# Fitting a nanobody to a Kitasatospora anti-sigma factor antagonist

This site on an anti-sigma factor antagonist from an unclassified Kitasatospora posed a problem of mixed chemistry. Its helices and loops placed hydrophobic side chains beside polar groups, so a binder had to cover the former without stranding the latter away from water.

Target sequence: MSDTPGREIAAVVRETGTGPVIEVSGDLDIDQVDVLHAVFNQVLLRTPAPSVVLVDLWAVPFCDSSGLNELLRARLQAEQRGTLLALARPSRQVVRLLDVTGTDQVFEVTEGPPARSA

Starting nanobody: EVQLVESGGGLVQPGGSLRLSCAASGRIDDVVRMGWYRQAPGKGRELVAGITVLIGLTGYADSVKGRFTISRDNAKNTLYLQMNSLRPEDTAVYYCAFVSLGFDGGDPYLHPYWGQGTLVTVSS

Predicted structure:
Amino acid sequence: MSDTPGREIAAVVRETGTGPVIEVSGDLDIDQVDVLHAVFNQVLLRTPAPSVVLVDLWAVPFCDSSGLNELLRARLQAEQRGTLLALARPSRQVVRLLDVTGTDQVFEVTEGPPARSA
Amino acid sequence: EVQLVESGGGLVQPGGSLRLSCAASGRIDDVVRMGWYRQAPGKGRELVAGITVLIGLTGYADSVKGRFTISRDNAKNTLYLQMNSLRPEDTAVYYCAFVSLGFDGGDPYLHPYWGQGTLVTVSS
Repeated sequence: MSDTPGREIAAVVRETGTGPVIEVSGDLDIDQVDVLHAVFNQVLLRTPAPSVVLVDLWAVPFCDSSGLNELLRARLQAEQRGTLLALARPSRQVVRLLDVTGTDQVFEVTEGPPARSA
Repeated sequence: EVQLVESGGGLVQPGGSLRLSCAASGRIDDVVRMGWYRQAPGKGRELVAGITVLIGLTGYADSVKGRFTISRDNAKNTLYLQMNSLRPEDTAVYYCAFVSLGFDGGDPYLHPYWGQGTLVTVSS
């Protein structure tokens, strides 16, 4: 199942008024984490450092220990740069992972970016 | 298959100190928590001190705060408990635990590995 041909993993940066939003899709596991790692470096090493970066997890149905470790690494990198890295719209599986591991204590988690006014 | 081995227990007078050690016999993947538990005669097992491995936070039972210190040596994969100002009520079998993260159908769960325990007796 995890080796299904043709499944794409994407981490796309969208610029917003509050800063970069990294939109992640697919499973965050050992096979996919390098894609996210590269995008984190692209965003978190900018000069000047962004004040806030959102990682939008709406399209991430599953995250394992490799994915979690990458999120934690990115959080540490952000902290060293004075950047607030926040997780937006994690799935129930991701929320449960953060809870059972106790890592929910170190992430800002949000329901999502504000909806646009009609 | 993988076993945790505790050492450093013994008989000590009130006010004394002991240092407990815990080492794993092999590799345990995805350890997310490590801790010391104790079980006094006729009582349930209780958490004494713990480390959240991924973020390095420590926590202590109120009964041992300020007297016990948990620490680890990442290079040797060894967990320690420094026990100072020991009291008779600290008498118990002390157990080391490493807790790994697993998944069942995508759902995360925790799997503890336990040591066999080391007896600490605090008596005059």

Residues are numbered sequentially along each chain, not by an antibody scheme. All structures and outcomes were computed, and none was measured experimentally. Each mutant was built from and compared with the reference, the best design up to that point.

## 1. T52I

In the binder's CDR2, T52 only grazed target T101. The T52I mutant ranked higher and became the reference. Isoleucine packed against target G102, and binder L54 gained contact with target T101, although binder L101 left target S65. The larger side chain probably reached a surface that threonine had left uncovered.

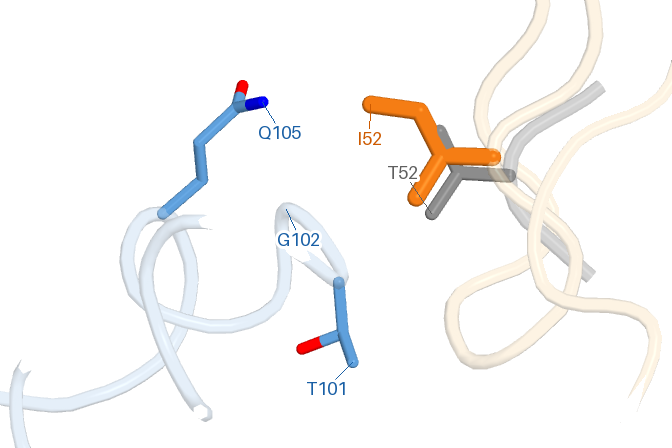
T52I near target T101, G102 and Q105, with the old side chain gray, the new one orange and target residues blue. Here and below, any dashes link polar atoms that lie close in one sampled model; some don't hold up in repeat predictions, and the text doesn't count them.

## 2. I55S

Binder I55, also in CDR2, rested on target T103 and V106. The calculation strongly disfavored I55S. Serine made no lasting contact, and binder L54 lost target T101. A small hydroxyl side chain was presumably too short and polar to cover this patch.

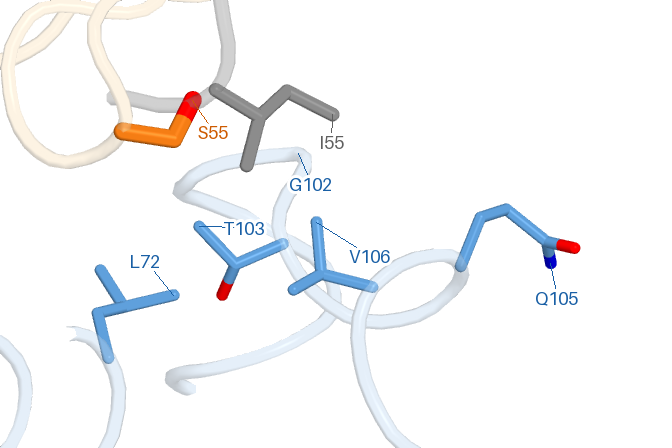
I55S with target L72, T103 and V106.

## 3. D30Q/F103R/G106S

Binder D30 in CDR1 brushed target S65. In CDR3, F103 lay against target F62, D64 and L97, while the G106 backbone hydrogen-bonded to target Q93. Replacing all three ranked far lower, and no reliable pose emerged. Putting a charge in place of the packed ring may have been costly, but no substitution could be blamed individually.

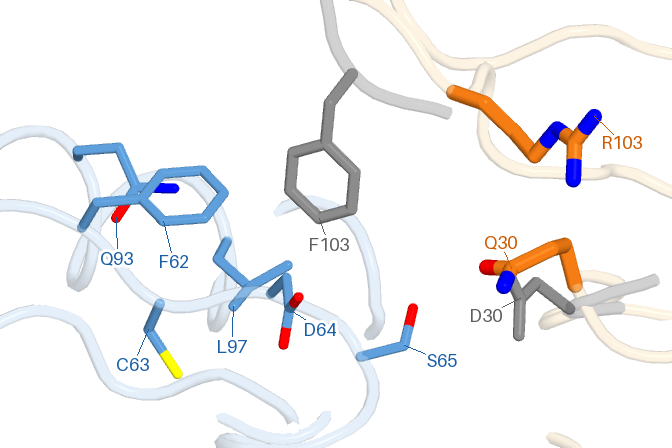
F103R and D30Q laid onto the earlier pose, near target F62, D64, S65 and L97.

## 4. L57M/L101Y/P108F

Binder L57 in CDR2 scarcely reached target Q105. In CDR3, L101 contacted target L97 and T101, and P108 met target R96, L97 and V100. This mutant was heavily disfavored and could not be placed with confidence. The new aromatic rings may have crowded the helix around target L97, though their effects were not separated from that of L57M.

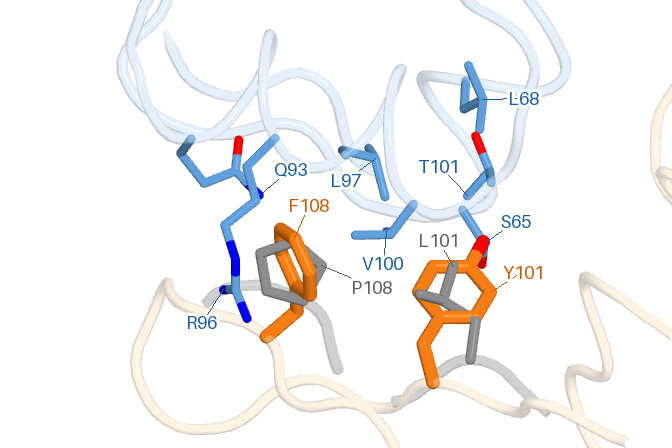
P108F and L101Y near target R96, L97, V100 and T101.

## 5. I52G

Binder I52 sat against target G102. With glycine there, the design ranked much lower. Position 52 lost steady contact, binder L54 left target T101 and T103, and binder R33 lost its hydrogen bond to the target V100 backbone. New contacts from binder I55 and L101 did not compensate. A side chain here likely helped seat the surrounding loop.

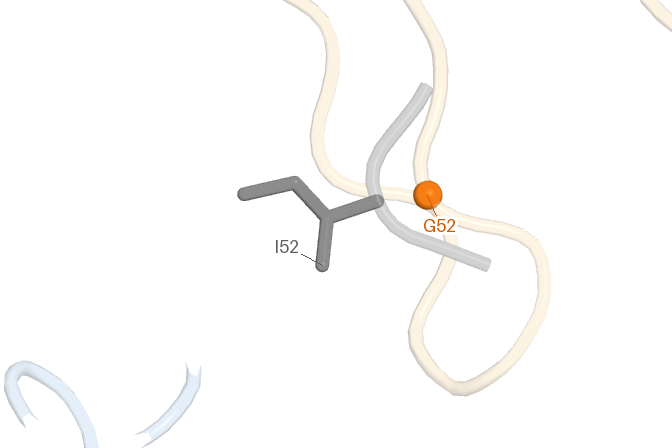
I52G with the old binder laid onto the new pose, and no target residue close enough to draw.

## 6. I55F

I55F put an aromatic ring where the binder's isoleucine touched target T103 and V106. It ranked lower. Phenylalanine kept both partners and added target L72, but binder I52 lost target G102 and binder L54 lost target T103. The hydrogen bond from binder R33 also moved from the backbone of target V100 to that of T101. The ring apparently fitted at its neighbors' expense.

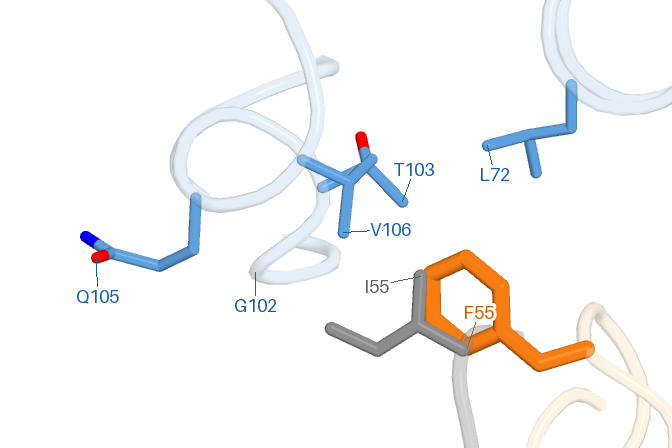
I55F with target L72, T103 and V106.

## 7. G102E

Binder G102 in CDR3 had no steady partner on the target. G102E ranked about level with the reference and was not kept. Glutamate found no partner either, so its charge probably stayed in solvent.

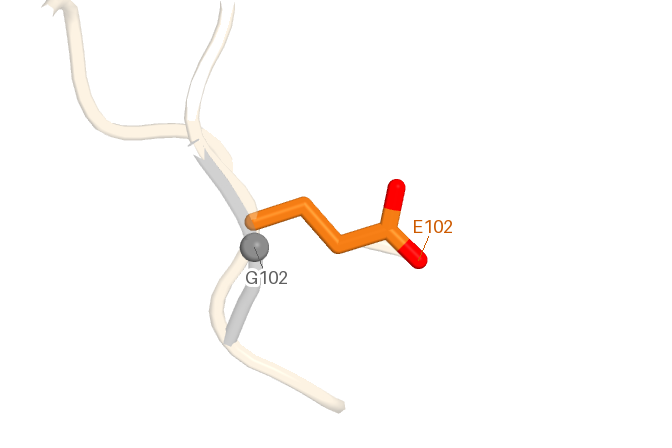
G102E, with no target residue near enough to be shown.

## 8. L57R/G105Y/G106P

Binder L57 made only glancing contact with target Q105, binder G105 had no stable contact, and binder G106 used its backbone to hydrogen-bond to target Q93. The calculation favored the triple mutant, which became the reference.

R57 packed against target Q105 and hydrogen-bonded to it. Y105 lay on target F62 and hydrogen-bonded to target D27, while P106 preserved the backbone bond to target Q93. Two underused positions thus gained partners, and proline may have stiffened CDR3, but the credit belonged to the set.

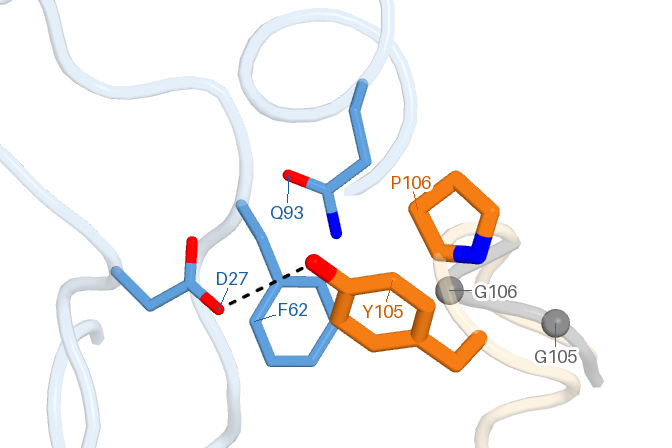
G106P and G105Y with target D27, F62 and Q93.

## 9. I52N

Binder I52 packed on target G102. Exchanging it for asparagine ranked higher, and this mutant took over as the reference. N52 hydrogen-bonded to the backbone of target T101. Binder L101 regained target S65, while binder L54 lost target L68. Position 52 seemed to reward reaching this stretch of backbone: isoleucine could cover it, but an amide could also satisfy a polar group.

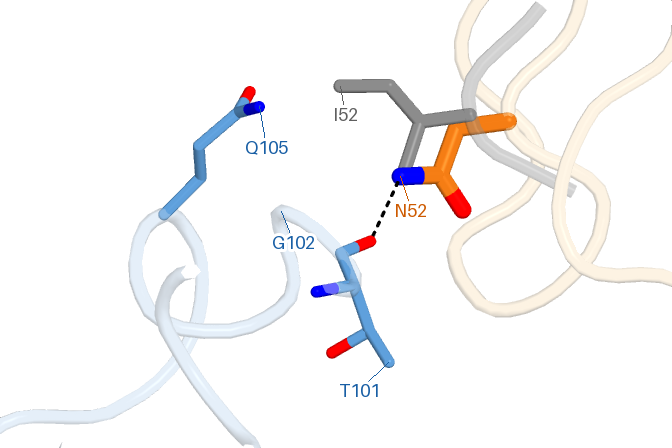
I52N beside target T101, G102 and Q105.

## 10. I55H

Binder I55 now touched target T103, Q105 and V106. I55H was disfavored. Histidine retained target T103 and V106 and hydrogen-bonded to the target G102 backbone. However, the hydrogen bonds from binder D30 to target S65 and from binder R57 to target Q105 disappeared. As with phenylalanine, accommodating a ring probably disturbed other contacts.

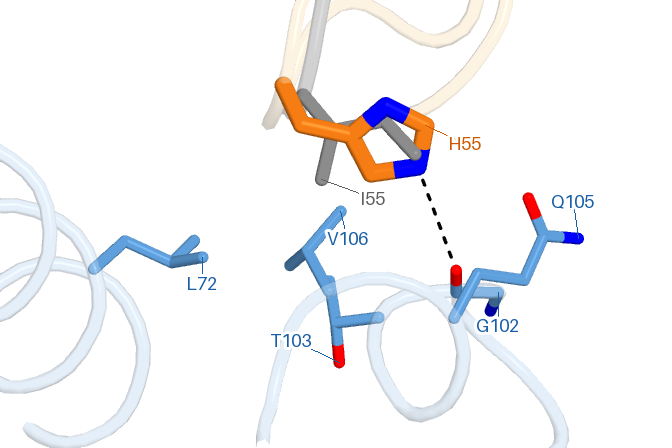
I55H with target G102, T103, Q105 and V106.

## 11. P108Y

Binder P108 nestled against target R96 and L97. Tyrosine in its place ranked far lower. It kept both contacts and reached target Q93, but binder P106 lost its backbone bond to that glutamine and its packing on target F62. Binder L101 also left target S65. Extra bulk, or the loss of proline's backbone constraint, likely displaced CDR3.

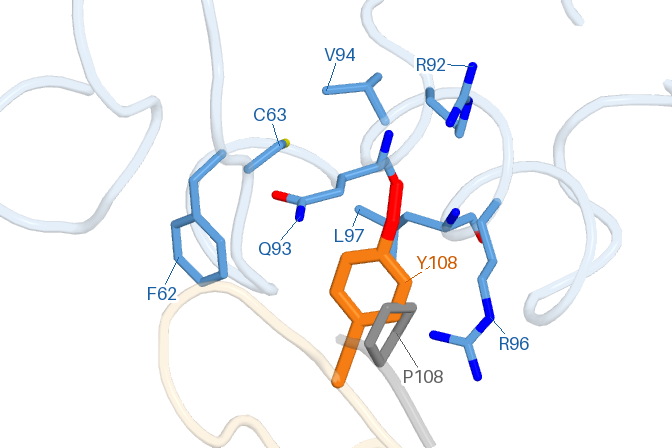
P108Y near target F62, Q93, R96 and L97.

## 12. P108D

P108D placed a carboxylate at the same binder position, next to target R96 and L97. The calculation strongly disfavored it. Despite the nearby arginine, aspartate made no steady contact. Binder Y109 moved onto target L97 and V100, while binder Y105 and P106 left target F62 and the bond to target Q93 vanished. Similar disruption by such different replacements suggested that proline held the loop's shape.

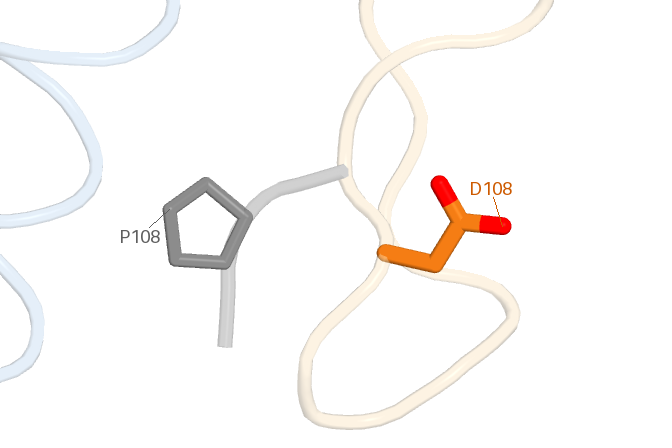
P108D with the old binder laid onto the new pose, and no target residue within drawing range.

## 13. L101R

Binder L101 fitted among target S65, L97 and T101. The L101R mutant ranked far below the reference and yielded no dependable pose. Arginine would plausibly have forced a long, charged group into a space suited to leucine. The earlier mutant containing L101Y was consistent with a size limit, without proving one.

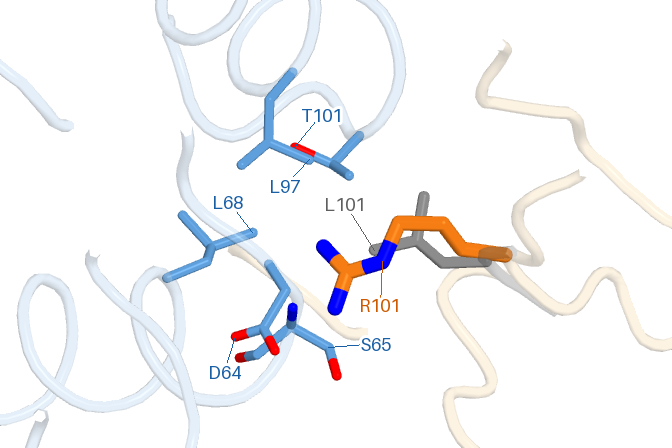
L101R laid onto the earlier pose, among target S65, L68, L97 and T101.

## 14. F103W

Binder F103 lay on target F62, D64 and L97. Enlarging it to tryptophan ranked lower. The indole touched the same residues, so the contacts did not explain the drop.

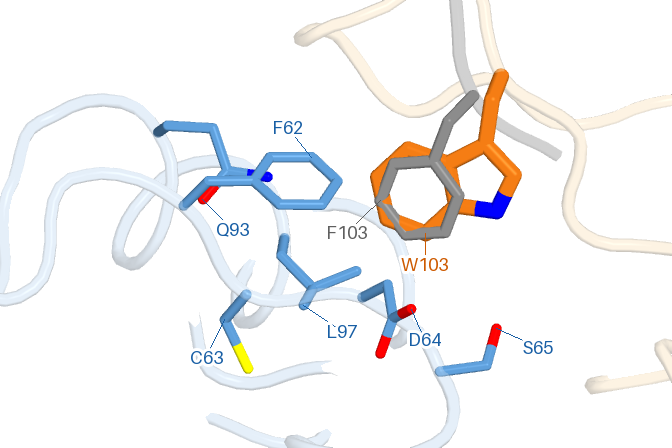
F103W with target F62, D64 and L97.

## 15. I55R

Binder I55 covered target T103, Q105 and V106. I55R was strongly disfavored. Arginine retained only target V106. Binder N52 and R57 lost their hydrogen bonds to the target, and binder P106 left target F62. Together with serine, phenylalanine and histidine, this pointed to a position that needed a compact aliphatic side chain.

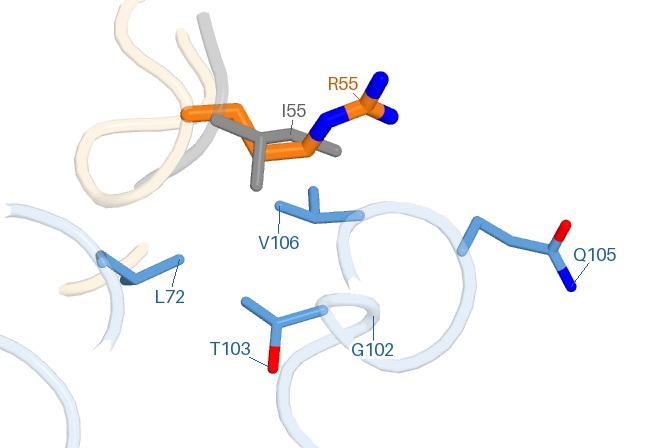
I55R near target T103, Q105 and V106.

## What this target wants

The best design was mutant 9, which differed from the start by T52N/L57R/G105Y/G106P. It ranked far higher than the starting nanobody and had a confidently predicted interface.

Final sequence: EVQLVESGGGLVQPGGSLRLSCAASGRIDDVVRMGWYRQAPGKGRELVAGINVLIGRTGYADSVKGRFTISRDNAKNTLYLQMNSLRPEDTAVYYCAFVSLGFDYPDPYLHPYWGQGTLVTVSS

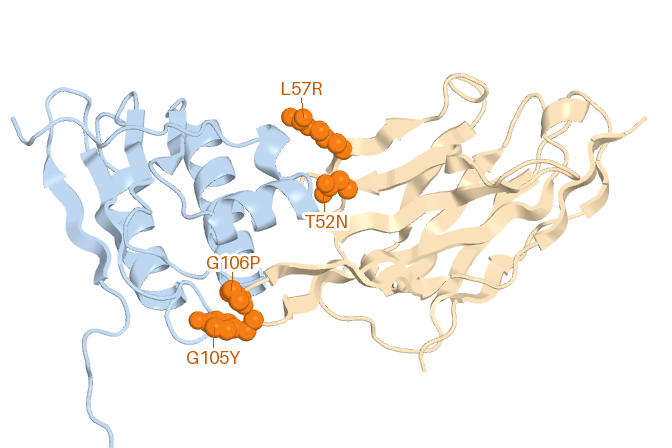
The final complex, with the target pale blue, the binder pale orange and the side chains changed from the start as orange spheres.

The predictions favored a closely fitted hydrophobic center. In CDR3, that meant leucine at 101, phenylalanine at 103 and proline at 108, all meeting target L97. In CDR2, it meant isoleucine at 55 against target T103 and V106. Binder L54 and L110 added packing but were never varied.

Around that center, the calculation favored an amide at binder 52 for the target T101 backbone. As a group, it also favored binder R57 bonding to target Q105 and binder Y105 and P106 covering target F62, with the backbone bond to target Q93 intact. Binder D30 bonded to target S65, while binder position 102 tolerated glutamate without benefit.

The predictions argued against removing the side chain at binder 52, shrinking 55, placing charges at 55, 101 or 108, or introducing bulkier rings at 55, 103 or 108. A new contact did not pay when the mutant gave up established ones nearby.